# Reading a Nanobody Interface on a Corynebacterium Metallo-endopeptidase

## The surface under the binder

The target is an ImmA/IrrE family metallo-endopeptidase from Corynebacterium, possibly one domain of it. The binder is a nanobody, numbered here sequentially along the chain. Every structure and every outcome below is computed by a structure prediction model; no assay has measured any of this binding.

Target sequence: MTKSLHDLATLHHIHITWHTGGPKGAWLPSTRQISLRADMSDTQTLCTLAHELGHALQRHHACSDGKQERQADKWAANTLITIDEYAQAELLHDGHPGAIADELGVTRHLVEAWQSIYENQLTLRKAA

Starting nanobody, the first reference: EVQLVESGGGLVQAGGSLRLSCVASGITSFDYHNAWYRQPPGNERDWVATIRGGRPLYADSVKGRFTVSRDNAKNTLYLQMNSLEPEDTATYYCWDNIFKIWGQGTLVTVSS

Backbone model:
């Protein structure tokens, strides 16, 4: 499931490691490492890796602020969800984030992030 | 370094079938988020189908007629197109959303 994201990391010389306890993920710019918590579901690991890659590819610091967190969420949302797939999933599930998340194979948090970033564009697309 | 190459396009009569292939090369894997798009002559690219984690999702216009699939051992994405209609005439493109790359396209022409 995450092999394509691992390949992207390798292309950018980012090393992926694993840890126990603490945060779900961390971007460590001094060593160009992403560390992922080992006890997560496949879906949580996917979305966490995408989020940390968002930090890495946008060259964020180790202690990110709220803007950097939103930028990382935006990158992960754009990488894991397209507007066409979202629109179809939304029609199937009447806008419910949990059911859309299950359909798209991502976390509810990421669907909610996607909605907050792109909901106005989706409304304009439906009206057109 | 990462490339997608489509093949299998051609001329087919309405009601016919055609199977498109997209082969990925480089260090990429088709293990998560791959799609087919098409561009009818003089129009914008339209989404056709996606496969993600082995689960397909289809545009309403092709549902029931087209099947997207993936062979991870061959690093190949497929689109089986049945019951083709003249409205399916387009250049078909393979898309990888992780690497943000398009293939070169393969032309499908459906004659009536």
């Amino acid at each position: 499931m995450t092999k394509s994201l691992h390949d992207l990391a390798t292309l950018h010389h980012i090393h992926i490691t694993w840890h126990t306890g603490g945060p779900k993920g961390a971007w460590l710019p001094s060593t160009r490492q992403i560390s992922l918590r080992a006890d997560m579901s496949d879906t949580q690991t996917l979305c966490t890796l995408a989020h940390e890659l968002g930090h890495a590819l946008q060259r964020h610091h180790a202690c990110s602020d709220g803007k950097q967190e939103r930028q990382a969420d935006k990158w992960a949302a754009n990488t894991l969800i397209t507007i066409d797939e979202y629109a179809q999933a939304e029609l199937l599930h009447d806008g419910h984030p949990g059911a859309i998340a299950d359909e798209l194979g991502v976390t509810r948090h990421l669907v909610e992030a996607w909605q907050s970033i792109y909901e106005n564009q989706l409304t304009l697309r439906k009206a057109a | 370094e990462v490339q997608l190459v489509e093949s299998g396009g051609g001329l087919v009569q309405a009601g016919g079938s055609l199977r498109l292939s997209c082969v990925a090369s480089g260090i990429t894997s088709f293990d998560y988020h791959n799609a087919w798009y098409r561009q009818p002559p003089g129009n914008e690219r339209d989404w056709v189908a996606t496969i993600r984690g082995g689960r397909p999702l289809y545009a309403d216009s092709v549902k029931g007629r087209f099947t997207v699939s993936r062979d991870n051992a061959k690093n190949t994405l497929y689109l089986q197109m049945n019951s083709l209609e003249p409205e399916d005439t387009a250049t078909y493109y393979c898309w990888d959303n992780i690497f943000k790359i398009w293939g070169q396209g393969t032309l499908v022409t459906v004659s009536s």

What does the binder cover? Its modelled footprint takes in the target's first helix, from Lys3 to Leu11, then Leu46, the stretch from Asn78 to Leu80, the helix carrying Asp84, Glu85 and Gln88, and Leu104. Greasy leucines lie close to charged side chains and exposed backbone.

The three binder loops divide this surface. In CDR1, Asp31 hydrogen-bonds to Ser4 and to the backbone of Lys3 and Ser4, while Tyr32 rests on Met1, Leu46 and Leu80. In CDR2, Arg52 forms a salt bridge with Glu85. In CDR3, Ile98 and Phe99 cover the first helix, and Asn97 and Lys100 hydrogen-bond to the backbone near Asn78.

## CDR3 on the first helix

What happens when CDR3 is trimmed at two places and CDR2 loses a hydroxyl, with Y58F + I98V + K100S?

Prediction: binding is weakened by a large margin, and the reference stays. In the reference, Ile98 touches target Ser4, Leu5 and Leu8, Lys100 hydrogen-bonds to the backbone of Asn78, and Tyr58 only grazes Gln88. The variant gets no trustworthy placement, so its new contacts cannot be read. Shorter side chains at 98 and 100 may fill less of the site, but the three mutations cannot be separated.

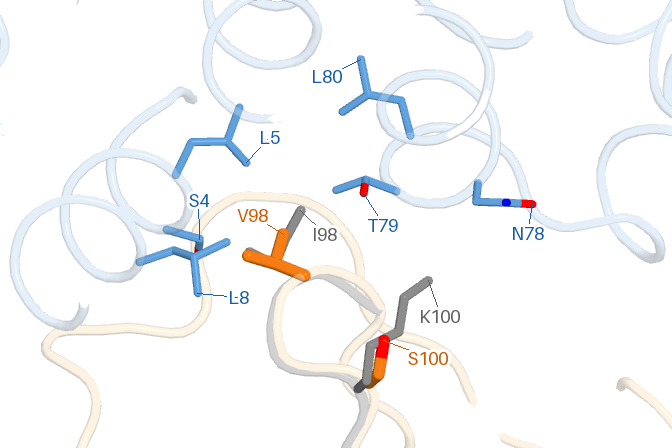
Close-up of I98V and K100S, with the old side chains in gray, the new ones in orange, and target residues Ser4, Leu5, Leu8, Asn78, Thr79 and Leu80 in blue. These views use one predicted model apiece and draw its polar contacts as dashes; the description keeps to bonds found in a majority of the models.

What if Ile98 alone becomes polar, as in I98Q?

Prediction: a large loss in binding. The reference is unchanged. Ile98 sits against Ser4, Leu5 and Leu8 of the target, and with glutamine the model again finds no placement it can trust. A likely reason is that a polar amide is a poor substitute for a greasy side chain beside two leucines. Here a single mutation carries the whole effect.

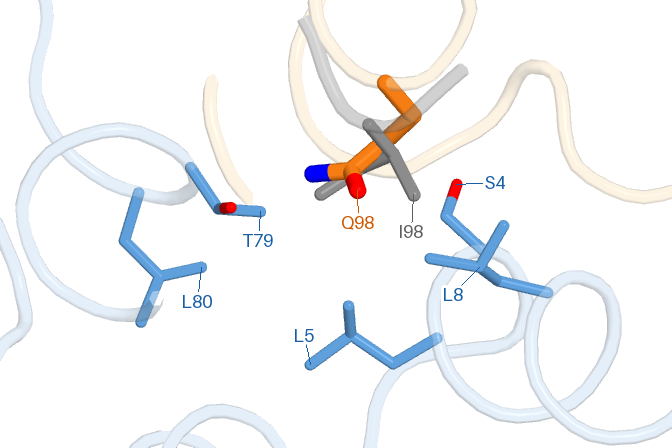
Close-up of I98Q beside target residues Ser4, Leu5, Leu8, Thr79 and Leu80.

Can a different positive charge serve at position 100, alongside two CDR2 changes, in G54D + P56T + K100R?

Prediction: binding is reduced, plainly but not drastically, so the reference is kept. Residues 54 and 56 have no steady target contact before or after. Arg100 swaps the hydrogen bond to the backbone of Asn78 for one to Thr79. Elsewhere, Ile27 gains Leu11 and Arg52 packs against Glu85, while Thr50 loses its packing there. These mixed shifts do not explain the loss, nor show which mutation causes it.

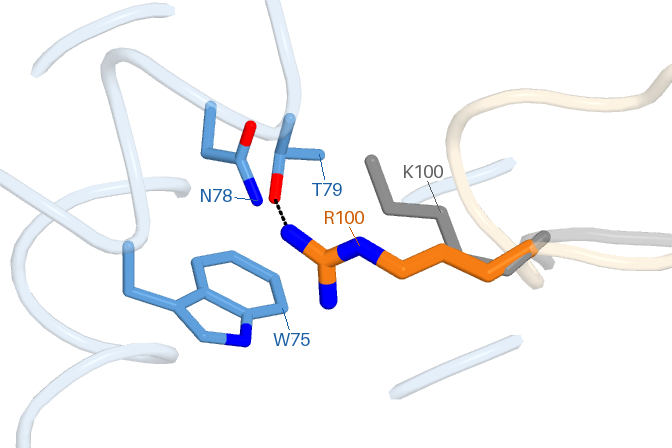
Close-up of K100R with target residues Trp75, Asn78 and Thr79.

## CDR1 and CDR2 between Lys3 and Glu85

Asparagine is nearly the same size as aspartate but has no charge. Does D31N matter?

Prediction: the modelled interaction gets weaker, and Asp31 remains in the reference. The aspartate hydrogen-bonds to Ser4 and to the backbone of Lys3 and Ser4, and packs on Lys3. Asn31 merely brushes Ser4. New hydrogen bonds from Ser29 to Asp7 and from Lys100 to Thr79 do not make up for this. Since size hardly changes, the lost negative charge near Lys3 is a reasonable suspect.

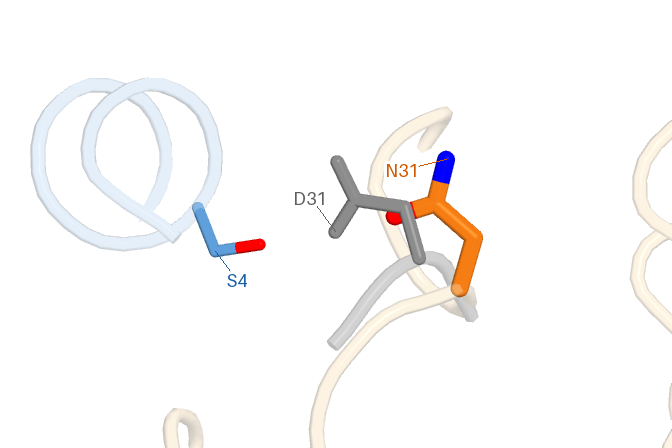
Close-up of D31N near target residue Ser4, with the old binder laid onto the new pose.

How does the site respond when three contact residues change together, in D31T + H33E + R52W?

Prediction: a severe loss, leaving the reference as it was. Before the change, Asp31 holds the start of the first helix, His33 hydrogen-bonds to Glu85 and packs on it and Leu80, and Arg52 pairs with Glu85 while also bonding to the backbone of Leu80 and Leu104. The variant has no reliable pose. Adding a negative charge and removing a positive one near Glu85 probably hurts, though Asp31 is lost as well.

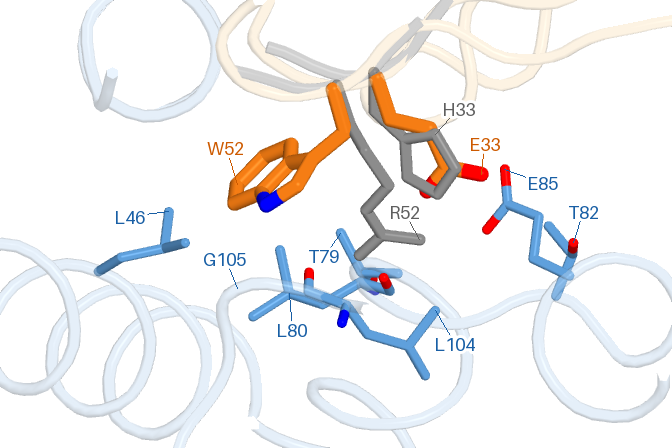
Close-up of R52W and H33E with target residues Leu46, Thr79, Leu80, Thr82, Glu85, Leu104 and Gly105, the variant laid onto the earlier design's pose.

And G54D + L57I + F99H, which touches both CDR2 and CDR3?

Prediction: binding is far weaker than in the reference, which stands. Gly54 has no steady contact, Leu57 packs on Glu85 and Gln88, and Phe99 lies against Asp7, Leu8 and Leu11. Once more the model reaches no dependable pose. Histidine is smaller and more polar than phenylalanine, which may suit the two leucines poorly, but this round cannot isolate it.

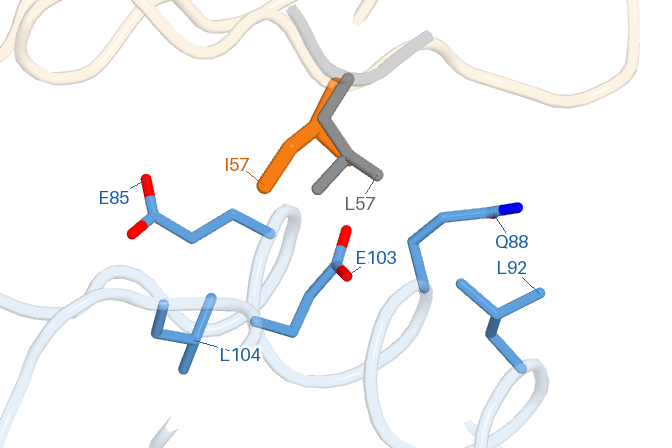
Close-up of L57I with target residues Glu85, Gln88, Leu92, Glu103 and Leu104.

## The core of CDR1 and its CDR2 neighbors

Asn34 has no steady contact with the target. Can N34G, a mutation at a silent position, change anything?

Prediction: binding is strengthened by a large margin, and N34G enters the reference. Position 34 still has no steady contact. Around it, Thr28 now packs on Lys3 and its backbone hydrogen-bonds to Ser4, and the backbone of Tyr58 bonds to Gln88; His33 gives up Leu80. Glycine, having no side chain, may let CDR1 settle differently, but the contacts alone do not account for so large a gain.

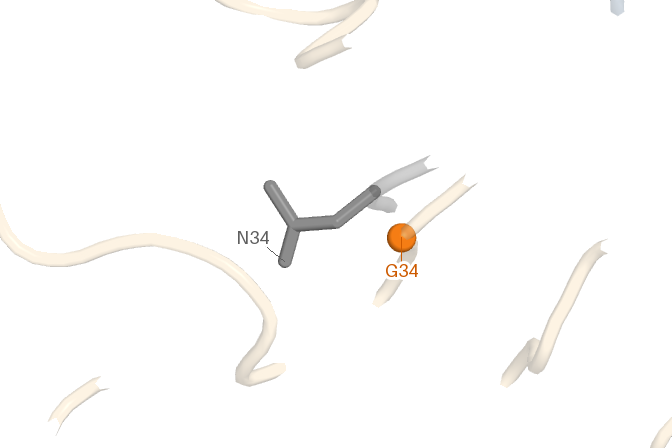
Close-up of N34G, where no target residue is close enough to be drawn.

Next, T50S removes one methyl group and keeps the hydroxyl. Does the target notice?

Prediction: yes, with a plain gain, so the reference now carries N34G + T50S. Ser50 keeps both the hydrogen bond to Glu85 and the packing against it. Asp31 adds packing on Met1 and a hydrogen bond to the backbone of Thr2, while His33 no longer packs on Glu85. The smaller side chain may simply fit more comfortably beside Glu85.

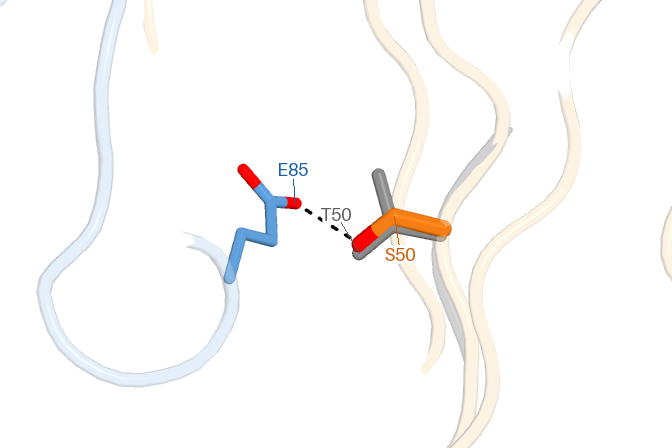
Close-up of T50S beside target residue Glu85.

What if one residue in each loop changes character, in D31L + L57H + I98T?

Prediction: this variant falls far behind the reference in silico and is not carried forward. Asp31, which bonds to the backbone of Thr2, Lys3 and Ser4, gives way to a leucine with no steady contact. His57 keeps Glu103 but loses Glu85 and Gln88. Thr98 keeps Ser4 but loses Leu5 and Thr79. Thr28 and its neighbors also rearrange over Lys3 and Asp7. The swaps of polar for greasy and greasy for polar plausibly add up, with no single culprit shown.

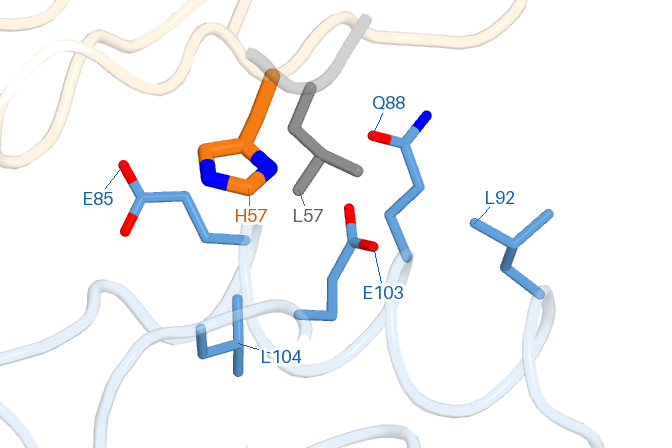
Close-up of L57H with target residues Glu85, Gln88, Leu92, Glu103 and Leu104.

## Tyr32, Leu57 and Ile27 along the edges

Can Y32N + G53N + N97L trade an aromatic ring for an amide, and an amide for a greasy chain?

Prediction: binding is reduced, and the reference holds. Tyr32 packs on Met1, Leu46, Leu80 and Gly105 and bonds to the backbone of Leu104 and Gly105; Asn32 scarcely meets Met1. Leu97 gains packing on Met1, Thr79 and Leu80 but gives up hydrogen bonds to the backbone of Asn78 and Thr79. Asn53 makes only faint contacts. Lost polar bonds at 97 and lost bulk at 32 could each contribute.

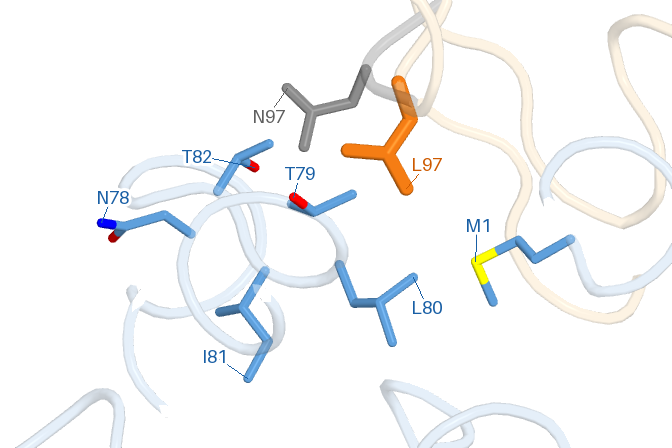
Close-up of N97L with target residues Met1, Asn78, Thr79, Leu80, Ile81 and Thr82.

If Tyr32 becomes valine instead, by itself, does Y32V cost as much as its many contacts suggest?

Prediction: binding is essentially unchanged, and the reference keeps its tyrosine. Val32 retains only Leu46, losing the other packing and both backbone hydrogen bonds. Asp31 also drops Met1 and Thr2 while picking up packing on Ser4. The contact losses would suggest a worse result; perhaps a nonpolar side chain against Leu46 is enough to compensate.

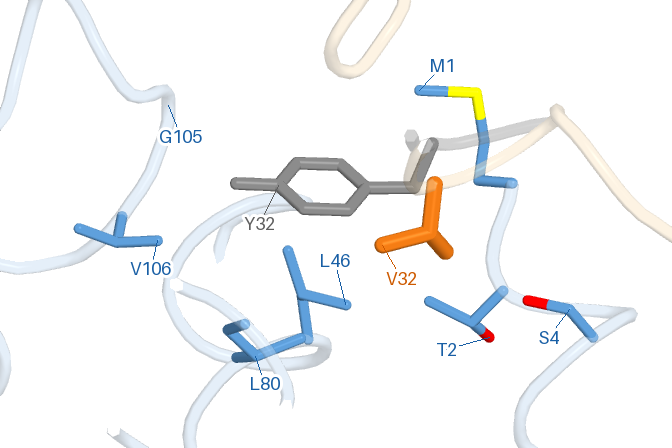
Close-up of Y32V with target residues Met1, Thr2, Ser4, Leu46, Leu80, Gly105 and Val106.

L57I appeared earlier in a group of three. What does it do alone, on the current reference?

Prediction: about the same binding, so Leu57 stays. The leucine packs on Glu85, Gln88 and Glu103; isoleucine keeps Gln88 and reaches Ala89. Tyr32 loses its hydrogen bond to the backbone of Gly105. Both side chains are greasy and equal in size, a likely reason for the tie.

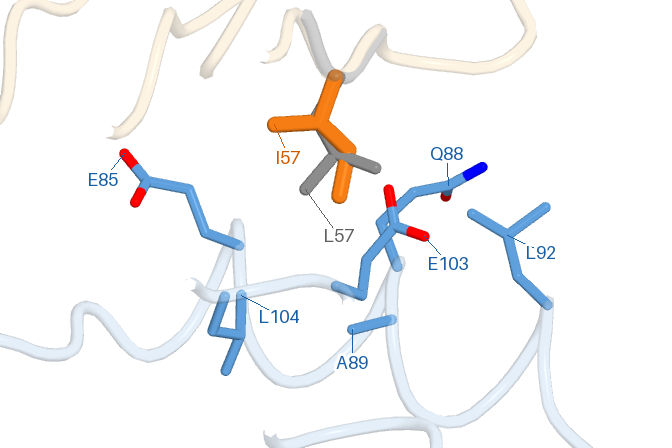
Close-up of L57I with target residues Glu85, Gln88, Ala89, Leu92, Glu103 and Leu104.

Ile27 just grazes Asp7. Does the slightly smaller I27V alter the picture?

Prediction: no clear change, and the reference is retained. Val27 packs on Asp7, but Phe99 stops doing so. One contact replaces another, which fits the level result.

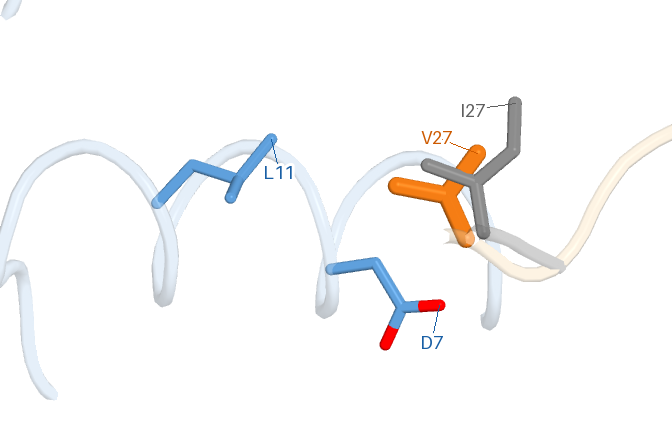
Close-up of I27V with target residues Asp7 and Leu11.

Would a longer, more flexible side chain do more there, as in I27M?

Prediction: again binding is level with the reference, which does not move. Met27 packs on Asp7 and Leu11, while Phe99 loses Leu11. Position 27 seems to accept nonpolar side chains of different lengths, probably because it lies at the edge of the contact.

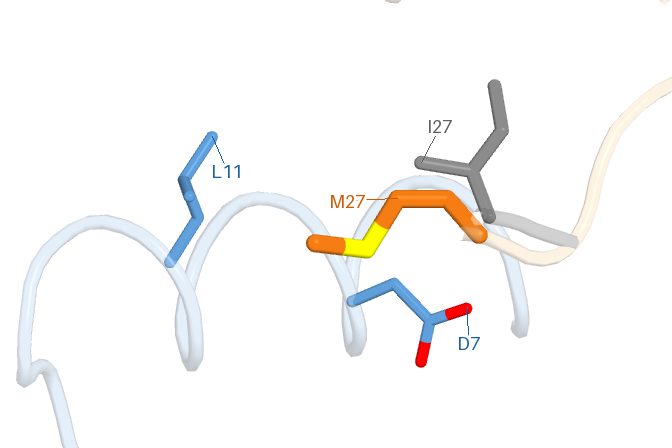
Close-up of I27M with target residues Asp7 and Leu11.

## Glu85 and the loops around it

What becomes of the reference when I27V returns with two changes near Glu85, as I27V + H33T + R52K?

Prediction: binding is improved, a plain gain, and all three mutations join N34G + T50S in the reference. Lys52 keeps the salt bridge with Glu85, the packing on Glu85 and Leu104, and the bond to the backbone of Leu80, losing only the one to Leu104. Thr33 grazes Glu85, where His33 hydrogen-bonds to it. I27V alone is neutral, so the benefit probably involves H33T, R52K or the combination; the contacts do not say which.

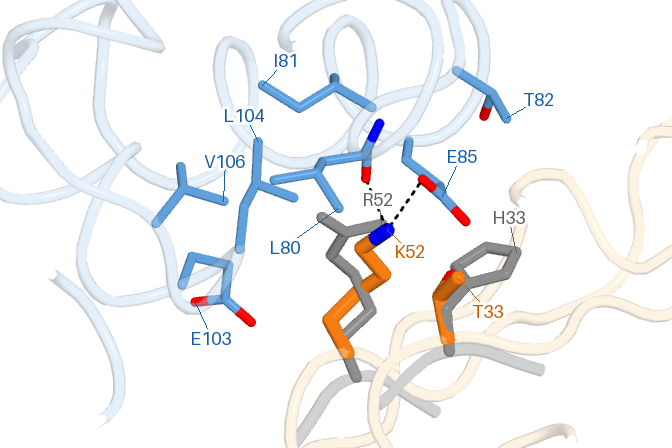
Close-up of R52K and H33T with target residues Leu80, Ile81, Thr82, Glu85, Glu103, Leu104 and Val106.

Can Y32R + G53D + F99A bring in charge while emptying the Phe99 site?

Prediction: a very large loss; the reference survives intact. Arg32 packs on Thr2 and Leu46 and bonds to the backbone of Gly105, yet gives up Leu80 and Leu104. Asp53 has no steady contact. Ala99 touches nothing firmly, where Phe99 covers Ser4, Asp7, Leu8 and Leu11. Thr28 also loses Lys3 and Asp7. Alanine is probably too small for the job at 99, though the other mutations may share the blame.

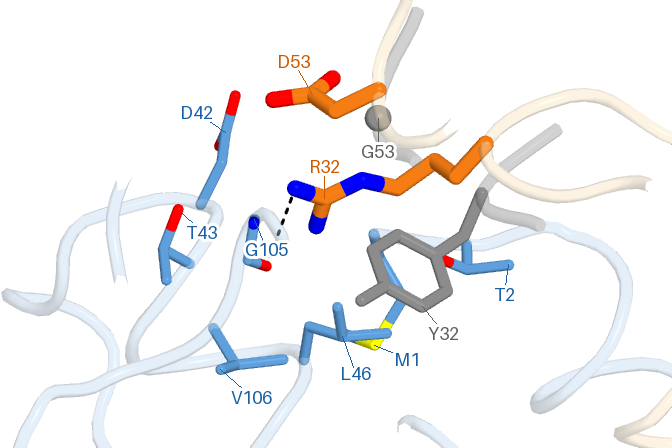
Close-up of Y32R and G53D with target residues Met1, Thr2, Asp42, Thr43, Leu46, Gly105 and Val106.

Position 98 has seen valine, glutamine and threonine. Is methionine, greasy and longer, a fair replacement in I98M?

Prediction: it underperforms the reference in silico, and Ile98 stays. Met98 keeps the same partners, Ser4, Leu5 and Thr79. The losses lie nearby: Tyr32 drops Gly105, and Phe99 drops Ser4 and Asp7. The longer, unbranched side chain may disturb its neighbors even though its own contacts survive.

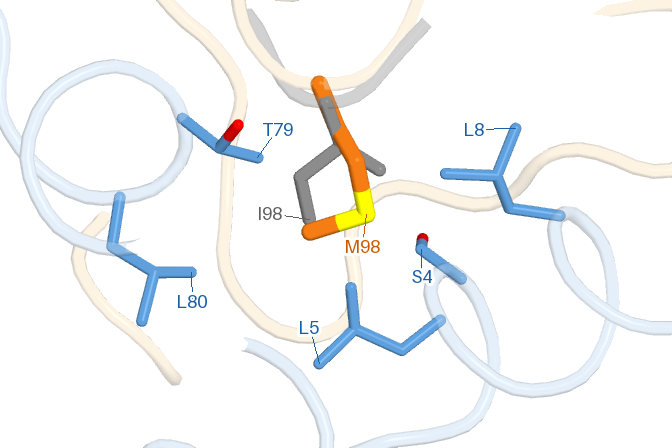
Close-up of I98M with target residues Ser4, Leu5, Leu8, Thr79 and Leu80.

Suppose the positive charge moves from position 52 to position 35, in A35R + S50N + K52G. Can Glu85 be served from there?

Prediction: binding is drastically weakened, so the reference remains. Arg35 does form a salt bridge with Glu85 and packs on Thr82, and Asn50 keeps the contacts of Ser50. Gly52, however, loses every steady contact, including those to Leu80 and Leu104. Asp31 also loses its hydrogen bonds to Ser4. A large charged side chain in place of Ala35 may disrupt the loops, but the mutations cannot be told apart.

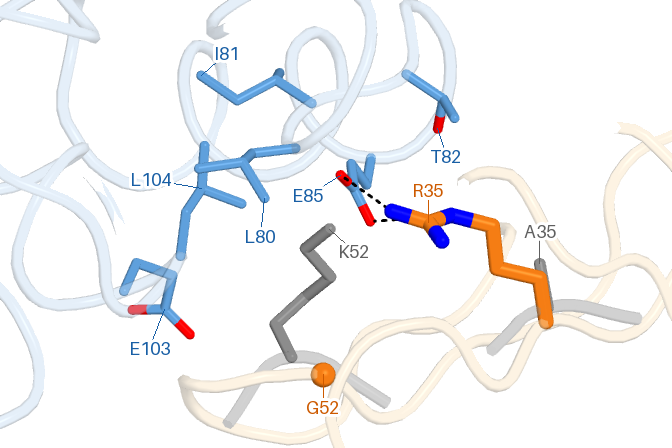
Close-up of K52G and A35R with target residues Leu80, Ile81, Thr82, Glu85, Glu103 and Leu104.

## The whole interface

The best design overall is the reference carrying I27V + H33T + N34G + T50S + R52K. It is predicted to bind far better than the starting nanobody, and its modelled interface is confident.

Best design: EVQLVESGGGLVQAGGSLRLSCVASGVTSFDYTGAWYRQPPGNERDWVASIKGGRPLYADSVKGRFTVSRDNAKNTLYLQMNSLEPEDTATYYCWDNIFKIWGQGTLVTVSS

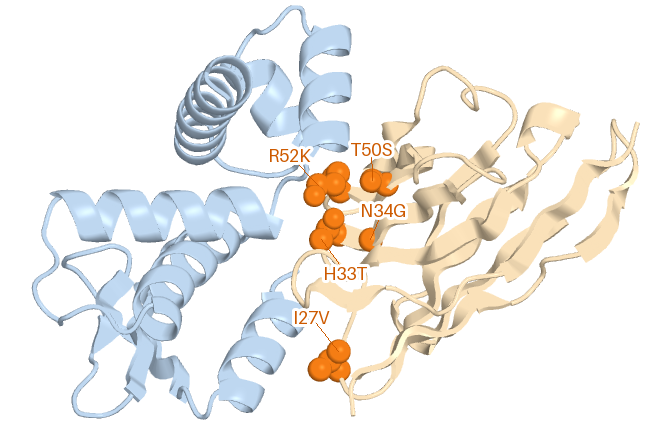
The whole final complex, with the target in pale blue, the binder in pale orange, and the side chains that differ from the start shown as orange spheres.

## What this target wants from a binder

The predictions favor a negative charge at binder position 31, over the start of the target's first helix. Asparagine alone weakens the modelled interaction, and threonine and leucine appear only in groups that lose.

At 98 they favor isoleucine. Glutamine and methionine each lose alone, and valine and threonine fall in losing groups, so both polarity and shape seem to matter. Next to it, a large aromatic Phe99 looks valuable against Leu8 and Leu11, though histidine and alanine are tried only in company.

Facing Glu85, the predictions favor a positive side chain at 52, either arginine or lysine, and a small hydroxyl at 50, with serine ahead of threonine. A salt bridge from position 35 does not rescue the group that empties 52. Asn97 probably earns its place through the backbone of Asn78 and Thr79, but its one replacement comes with others.

Some positions are more forgiving. Valine matches tyrosine at 32, isoleucine matches leucine at 57, and 27 accepts isoleucine, valine or methionine. Polar or charged replacements at 32 and 57 occur only in losing groups. Glycine at 34 is strongly favored without touching the target, a reminder that contacts do not tell the whole story.

What to avoid, then, is removing the charge at 31, replacing Ile98, or changing several contact residues at once and expecting a new contact to repay the loss.